Mutational analysis of an antibody Fv directed against NapD

The site on the gammaproteobacterial chaperone NapD consists largely of β-strands, which present aliphatic side chains and tyrosines among polar and charged groups. A binder must cover this uneven surface without crowding it, while replacing the hydrogen bonds that buried polar groups would otherwise make with water.

Target sequence: MNICSAIVHAKPEMAGVVRTDLERFPGVEIHGGVEEGKLIVTLEGENDDALADTMAEFNDVTGVINTVMIYHYCAEESADEEVSK

Starting Fv: VH: EVQLVQSGAEVKKPGSSVKVSCKASGYTLNNYAISWVRQAPGQGLEWMGVIDFTSGRTNYAQKFQGRVTITADESTSTAYMELSSLRSEDTAVYYCARHPILGPEFVTYWGQGTLVTVSS VL: NFMLTQPHSVSESPGKTVTISCTRSSGSIAMFAVQWYQQRPGSAPTTVIYENNERPSGVPDRFSGSIDSSSNSASLTISGLKTEDEADYYCQSFSLSSGSDVFGGGTKLTVL

Structure prediction before any mutation:
């Protein structure tokens, strides 16, 4: 399970609608910034291609100005990777 | 304020291992990633890998895969980087860097660096 | 993967303005946050710009960052140059496909 954090910049007058639309994507959580039009978002996905596809779809949401990835990391614990070998 | 304090300088022989620590203070490391970056003398910054401090998940640069192990101890707010099979080319300053994942401030903070010298 | 290309060195006189470029070889510079780090000799890097154009607390407003999608590049601009600005500057962005940070090669700024 791969996770990234991003900022979705939204038109100020549409920030609430943008938040609602983004929350419909699977694996998406909003962590704040709606009042500033600077939505702090996490995306969970099976792999990096799934995350990239979801990020690209954010730019098609009405009211989104742009989407900028802040960081990418793996959410699963490293101690469990021994089992998958 | 947030501080990252690294363990002291080390002198190692080729073929040995080094383990560098990076202790965070100032607040909890929940929702942070710790990356390790090295800098050989007169050279630029080279990313080695990262750990999500809470989950313990890691990702390593291909160049270091199989030689580097990054771990975290949440109870002490300390991350560790271990590099094995050392060579003279591994002589560098090793930095830890903290990356906020969820903000509200997304500023990267750096440790002071740890010089590792590999000499025969 | 991609590269971030910076000029090896730039120089300018005190009081003037300098711009340091950071060009991304593939993928969009605009999709992934760009950080700028200042590294004085013998010191650890410190952040002078994050999220393309934001300044950490304590960084003077004469430091600014920008993105140019047409050239696929980021820029660090330092106005009102001071001798204390003499340092190495690195840009940094992210590779989603490799899950890694990517650093530019660094730019040595000399203030003459």
């Amino acid at each position: 399970m791969n996770i990234c954090s991003a900022i979705v910049h939204a038109k100020p007058e549409m920030a609430g609608v943008v938040r609602t639309d983004l929350e419909r994507f699977p694996g998406v959580e909003i962590h704040g910034g709606v009042e500033e039009g600077k939505l702090i978002v996490t995306l969970e996905g099976e792999n990096d291609d799934a995350l990239a596809d979801t990020m690209a779809e954010f730019n098609d949401v009405t009211g989104v100005i742009n989407t900028v990835m802040i960081y990418h990391y793996c959410a699963e614990e490293s101690a469990d990777e021994e089992v998958s070998k | 304020e947030v501080q990252l304090v690294q363990s002291g300088a080390e002198v190692k022989k080729p073929g040995s291992s080094v383990k560098v620590s990076c202790k965070a203070s100032g607040y909890t490391l929940n929702n942070y990633a710790i990356s390790w970056v090295r800098q050989a003398p007169g050279q630029g910054l080279e990313w080695m890998g990262v750990i999500d401090f809470t989950s313990g998940r890691t990702n390593y640069a291909q160049k270091f895969q199989g030689r580097v192990t990054i771990t975290a101890d949440e109870s002490t707010s300390t991350a560790y980087m271990e590099l094995s099979s050392l060579r003279s080319e591994d002589t560098a300053v090793y930095y830890c860097a903290r990356h906020p994942i969820l903000g509200p401030e997304f500023v990267t903070y750096w440790g002071q660096g740890t010089l590792v010298t590999v000499s025969s | 993967n991609f590269m971030l290309t910076q000029p090896h060195s730039v120089s300018e006189s005190p009081g003037k303005t300098v711009t340091i470029s950071c060009t991304r070889s593939s993928g969009s510079i605009a999709m992934f946050a760009v950080q700028w780090y200042q590294q004085r000799p013998g010191s650890a890097p410190t952040t002078v710009i994050y999220e393309n154009n934001e300044r950490p607390s304590g960084v003077p407003d004469r430091f600014s960052g920008s993105i140019d999608s047409s050239s696929n590049s980021a820029s660090l601009t330092i106005s009102g140059l001071k001798t204390e600005d003499e340092a190495d500057y690195y840009c940094q962005s992210f590779s989603l496909s490799s899950g890694s940070d990517v650093f530019g090669g660094g730019t040595k700024l000399t203030v003459l």

All structures and changes in binding described here are computed, and none has been checked by experiment. Antibody residues carry the prefix H: (heavy) or L: (light) and are numbered sequentially along each chain; unprefixed residues belong to NapD. Each trial mutates the best design so far, called the incumbent, and is compared with it.

Trial 1. L:Met31Thr alters a CDR-L1 residue that lies against Met55 and shares a main-chain hydrogen bond with Met69. The variant ranks lower. Its pose cannot be modelled reliably, so it is only conjecture that a short, β-branched side chain disturbs this backbone pairing.

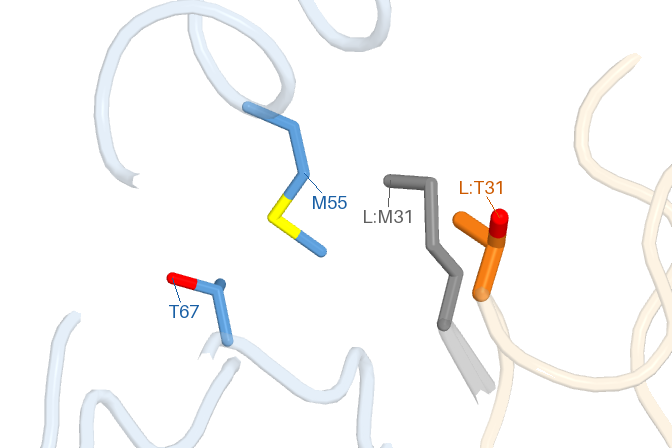
L:Met31Thr beside Met55 and Thr67, with the old side chain gray, the new one orange and target residues blue. In every panel, a dashed line is a polar contact in that particular model; a bond that most other predictions lack is treated as absent in the text.

Trial 2. L:Glu51Asp shortens a CDR-L2 side chain that contacts Ile7 and Ile70 and forms a salt bridge with Lys38. Computed binding goes down. No dependable structure emerges, but since the charge is conserved, lost reach is a plausible cause.

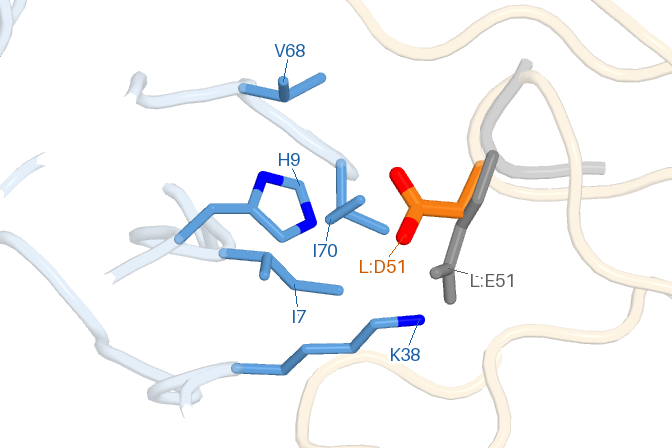
L:Glu51Asp with Ile7, His9, Lys38, Val68 and Ile70.

Trial 3. L:Phe94Val removes a CDR-L3 ring that rests on Met69 and Tyr71. The variant ranks higher and becomes the incumbent. Valine touches only Met69, and L:Glu51 loses Ile70. Lost contacts do not explain the gain, although the ring may have crowded this stretch of strand.

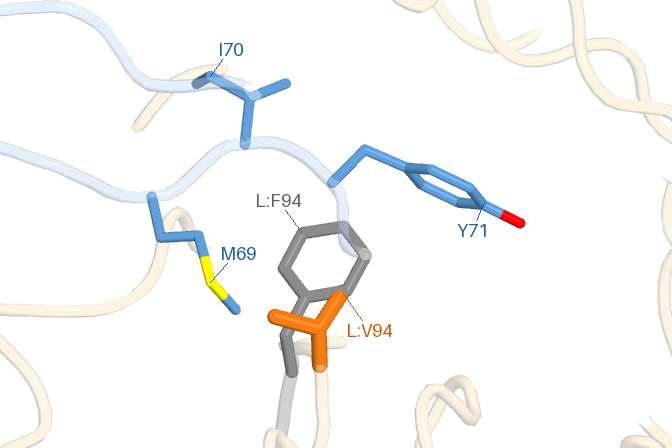
L:Phe94Val alongside Met69, Ile70 and Tyr71.

Trial 4. H:Gly56Asn adds a side chain at a CDR-H2 position with no persistent target contact. Computed binding is essentially unchanged, and glycine stays. Asparagine also finds no lasting partner, which probably accounts for the indifference.

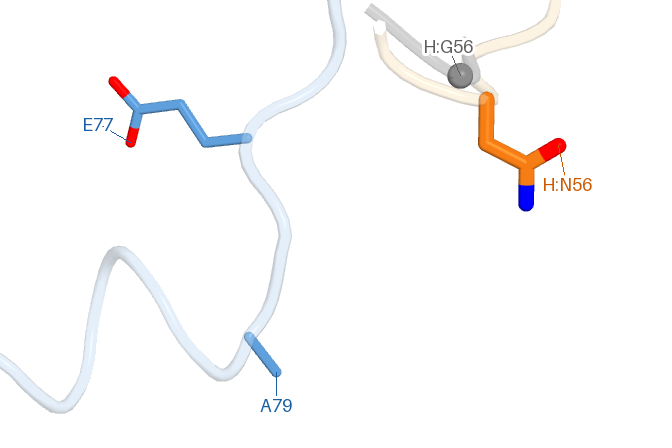
H:Gly56Asn, shown with Glu77 and Ala79.

Trial 5. L:Gly99Leu enlarges a CDR-L3 residue that only grazes His72. The mutant is predicted to bind worse. Leucine does reach Tyr73, but the loop may depend on the small size or conformational freedom of glycine.

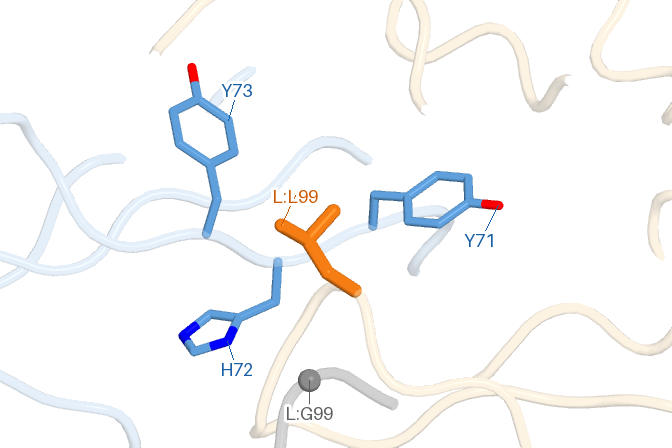
L:Gly99Leu with Tyr71, His72 and Tyr73, the old binder superposed on the new pose.

Trial 6. H:Leu102Asn puts an amide in place of a CDR-H3 side chain that contacts His31. The change is predicted to be tolerated, without benefit, and is not kept. Asparagine still meets His31 as the pose shifts. H:Arg57 gains a salt bridge to Glu44 and H:His99 a hydrogen bond to Tyr71, while H:Ala33 leaves Tyr71, so gains and losses may cancel.

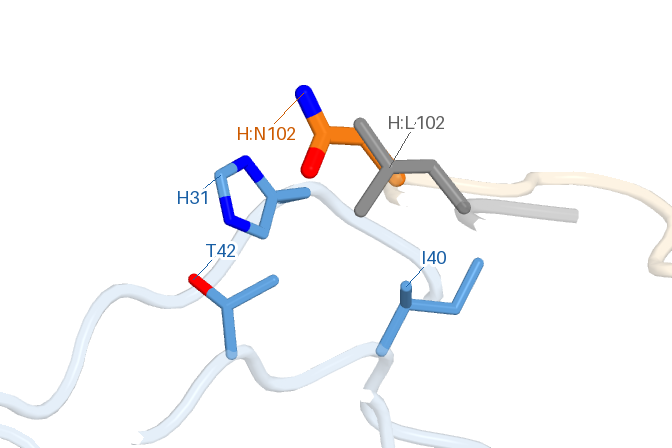
H:Leu102Asn with His31, Ile40 and Thr42.

Trial 7. H:Ser55Trp introduces an indole in CDR-H2, where serine makes no stable contact. This design is superior by the score and is carried forward. Tryptophan lies against Ile3, Thr42 and Tyr71. In the adjusted pose, H:Asp52 moves from Tyr73 to hydrogen-bond with Tyr71 and H:Arg57 meets Tyr73, while H:Ile101 loses Tyr73 and L:Leu96 loses Ala52. Newly buried nonpolar surface, together with a partner for the tyrosine, probably outweighs these losses.

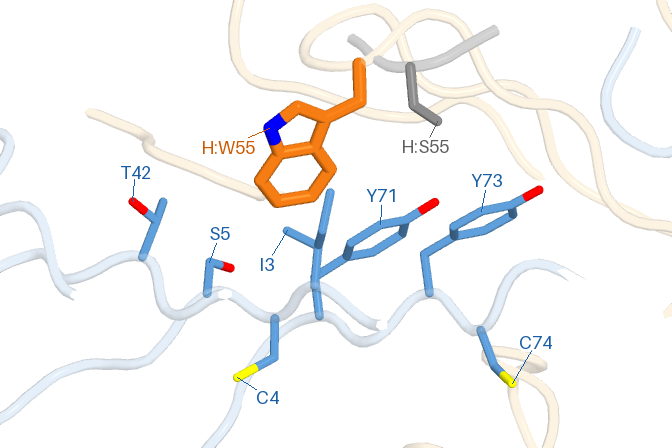
H:Ser55Trp among target residues including Ile3, Thr42, Tyr71 and Tyr73.

Trial 8. H:Leu102Pro replaces a leucine that now touches both His31 and Ile40. Computed binding goes down sharply. Proline merely brushes Ile40, and the Fv shifts so that both H:Asp52 and H:Trp55 lose Tyr71. Its constrained backbone probably reshapes CDR-H3, at a cost that added contacts with Ala52 and Ala75 do not repay.

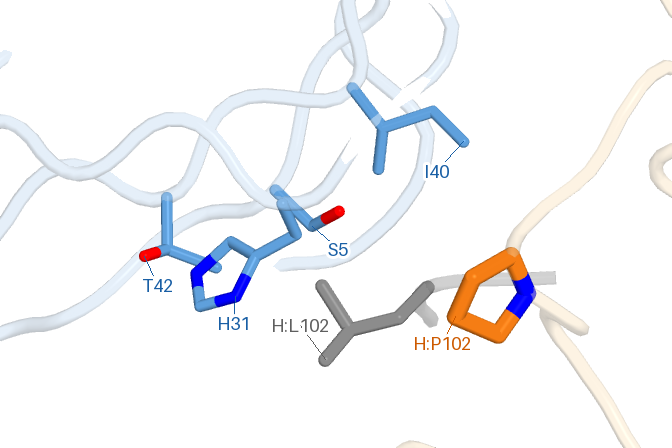
H:Leu102Pro with Ser5, His31, Ile40 and Thr42.

Trial 9. H:Leu102Thr exchanges the same leucine, against His31 and Ile40, for a small β-branched residue. The result is inferior by the score. Threonine keeps only His31, and although the altered pose adds contacts along Tyr73 to Ala75, H:Ala33 and H:Asp52 part from Tyr71. Because asparagine is tolerated, albeit in an earlier incumbent, shape seems a likelier cause than polarity.

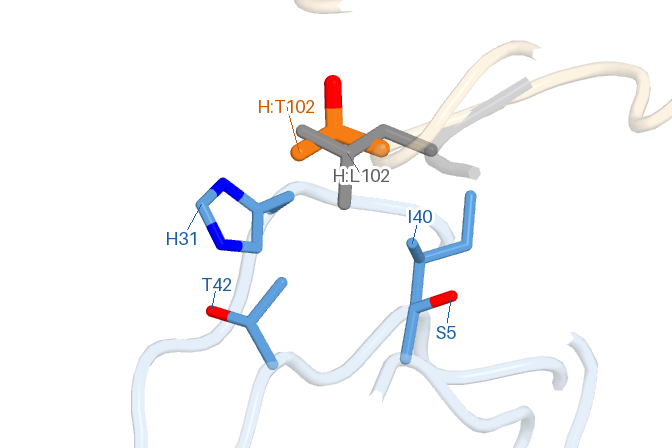
H:Leu102Thr with Ser5, His31, Ile40 and Thr42.

Trial 10. H:Ile101Pro changes a CDR-H3 residue that contacts Tyr71 and hydrogen-bonds to Ser5 through its backbone. The mutation is predicted to be damaging. Proline preserves both interactions, but the pose moves: H:Ala33 loses Tyr71, H:Asp52 its hydrogen bond, and H:Arg57 its contact with Tyr73. The penalty therefore appears to be indirect.

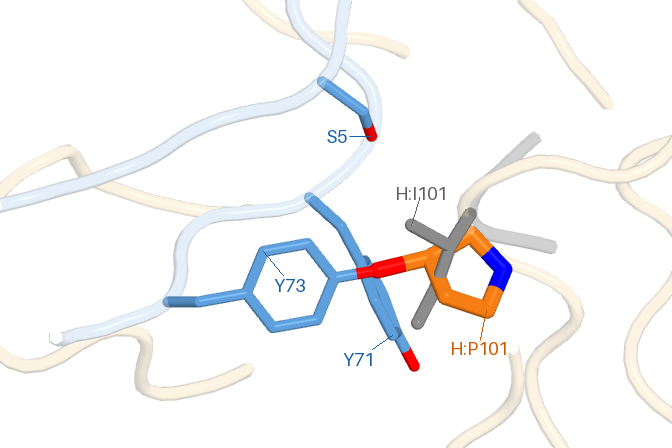
H:Ile101Pro beside Ser5, Tyr71 and Tyr73.

Trial 11. L:Met31Leu substitutes the methionine that now rests on Ala52 and still pairs with the Met69 backbone. The two designs rank about equally, and the incumbent stands. Leucine gives up Ala52 but retains the hydrogen bond, suggesting that the backbone pairing matters more than this side-chain contact.

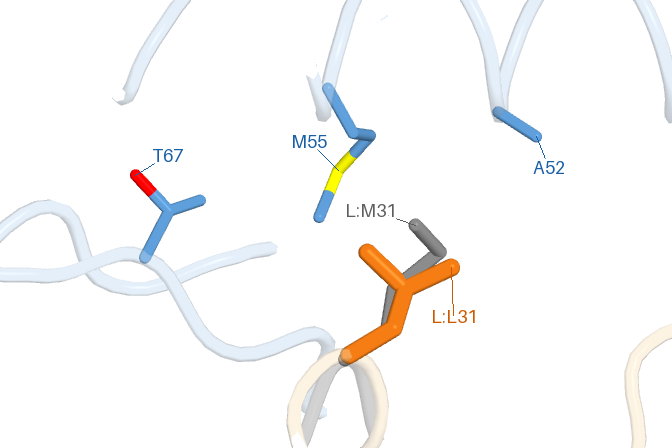
L:Met31Leu with Ala52, Met55 and Thr67.

Trial 12. H:Ala33Phe adds a ring to a CDR-H1 residue that sits against Tyr71. The variant is predicted to bind far worse. Phenylalanine reaches Tyr71 and Tyr73, but the Fv is displaced, and H:Asp52 and H:Trp55 both lose Tyr71. The ring apparently competes with more valuable partners for the same tyrosine.

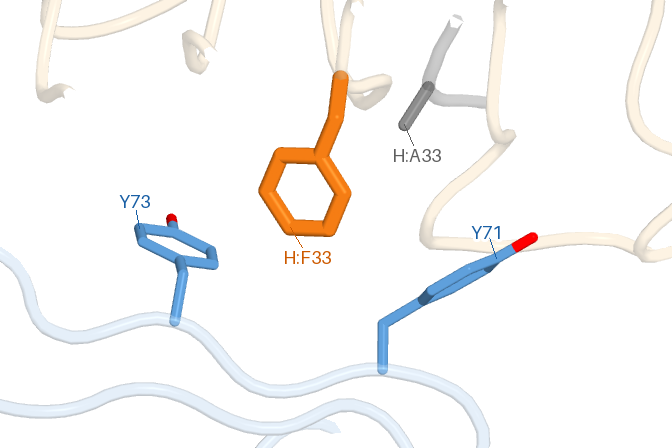
H:Ala33Phe next to Tyr71 and Tyr73.

Trial 13. H:Thr58Lys places a positive charge at a CDR-H2 position in marginal contact with Val83. Computed binding holds level, so threonine remains. Lysine only skims Tyr73 and forms no salt bridge, consistent with a peripheral position.

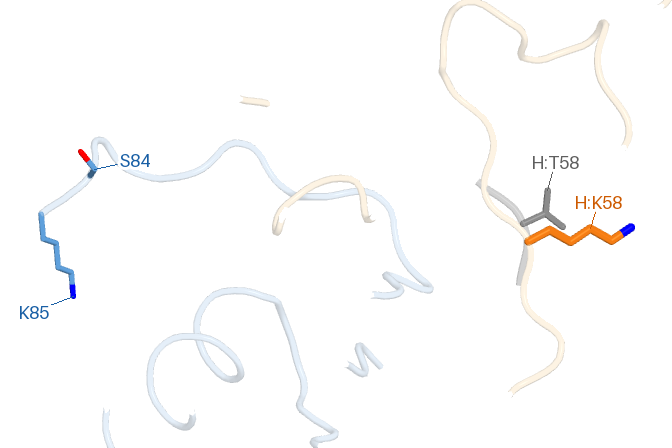
H:Thr58Lys, shown with Ser84 and Lys85.

Trial 14. H:Asp52Trp replaces the aspartate that lies against Tyr71 and hydrogen-bonds to it. The mutant ranks lower. The new indole contacts Tyr71 and Tyr73 without that bond, and the changed pose separates H:Trp55 from Tyr71, H:Leu102 from Ile40 and L:Met31 from Ala52. A compact polar group seems to suit this space better than aromatic bulk.

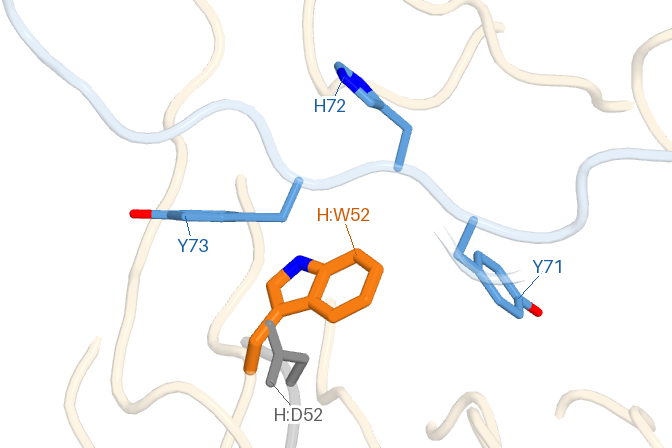
H:Asp52Trp with Tyr71, His72 and Tyr73.

Trial 15. L:Ser97Thr adds a methyl group to a CDR-L3 residue that lightly touches Asp48 and His72. The mutation is predicted to be neutral and is not adopted. Threonine makes only glancing contact with Asp48, so neither side chain is likely to contribute much.

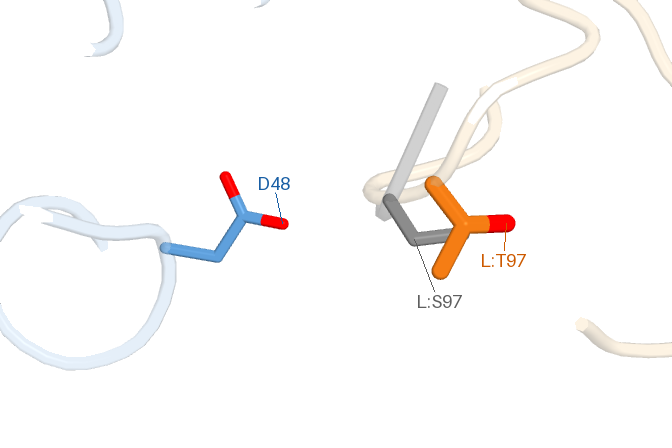
L:Ser97Thr near Asp48.

Trial 16. L:Ala33Val enlarges a CDR-L1 residue that contacts Val68 and shares a main-chain hydrogen bond with Met69. Computed binding goes up, and the variant becomes the incumbent. Valine keeps the bond and spans Val68, Met69 and Ile70. Elsewhere L:Leu96 gains Leu51 and Ala52, while H:Leu102 loses Ile40 and L:Met31 loses Ala52. The added methyl groups probably fill space over the hydrophobic strand without disturbing the backbone pairing.

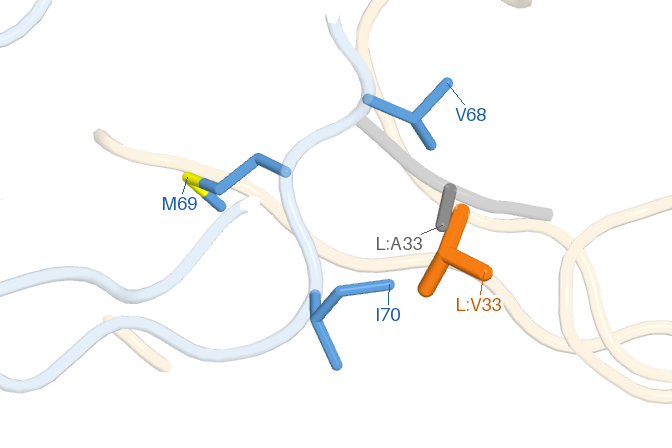
L:Ala33Val alongside Val68, Met69 and Ile70.

The best design overall is H:Ser55Trp/L:Ala33Val/L:Phe94Val. It ranks far higher than the starting Fv, and its interface is predicted with confidence.

Final sequence: VH: EVQLVQSGAEVKKPGSSVKVSCKASGYTLNNYAISWVRQAPGQGLEWMGVIDFTWGRTNYAQKFQGRVTITADESTSTAYMELSSLRSEDTAVYYCARHPILGPEFVTYWGQGTLVTVSS VL: NFMLTQPHSVSESPGKTVTISCTRSSGSIAMFVVQWYQQRPGSAPTTVIYENNERPSGVPDRFSGSIDSSSNSASLTISGLKTEDEADYYCQSVSLSSGSDVFGGGTKLTVL

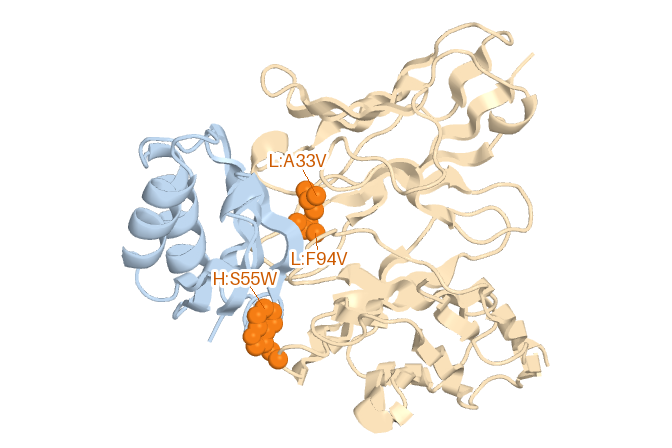
The final complex, with NapD pale blue, the Fv pale orange and the side chains that differ from the start as orange spheres.

The predictions favor a binder organized around the NapD strand from Val68 to Tyr73. In the light chain, L:Met31 and L:Val33 pair with the Met69 backbone, and leucine can stand in for that antibody methionine. Valine is preferred to alanine at L:33 and to phenylalanine at L:94, which suggests that fit counts for more than size. L:Phe32 and L:Leu96 add nonpolar cover on Met69, the latter also reaching Leu51, Ala52 and His72, while L:51 is better served by glutamate than by aspartate opposite Lys38.

In the heavy chain, the models favor a large aromatic residue at H:55 over Ile3 and Tyr71, a compact hydrogen-bonding residue at H:52 and a small one at H:33. H:Ile101 links Ser5 and Tyr71, H:Leu102 meets His31, and H:Phe106 covers Ile7, Ile40 and Ile70. The substitutions tried at H:56, H:58 and L:97 make little predicted difference. The predictions argue against bulky rings at H:33 or H:52, proline at H:101 or H:102, threonine at L:31 or H:102, and leucine at L:99. Above all, they disfavor new contacts gained at the expense of the H:Asp52 and H:Trp55 interactions with Tyr71.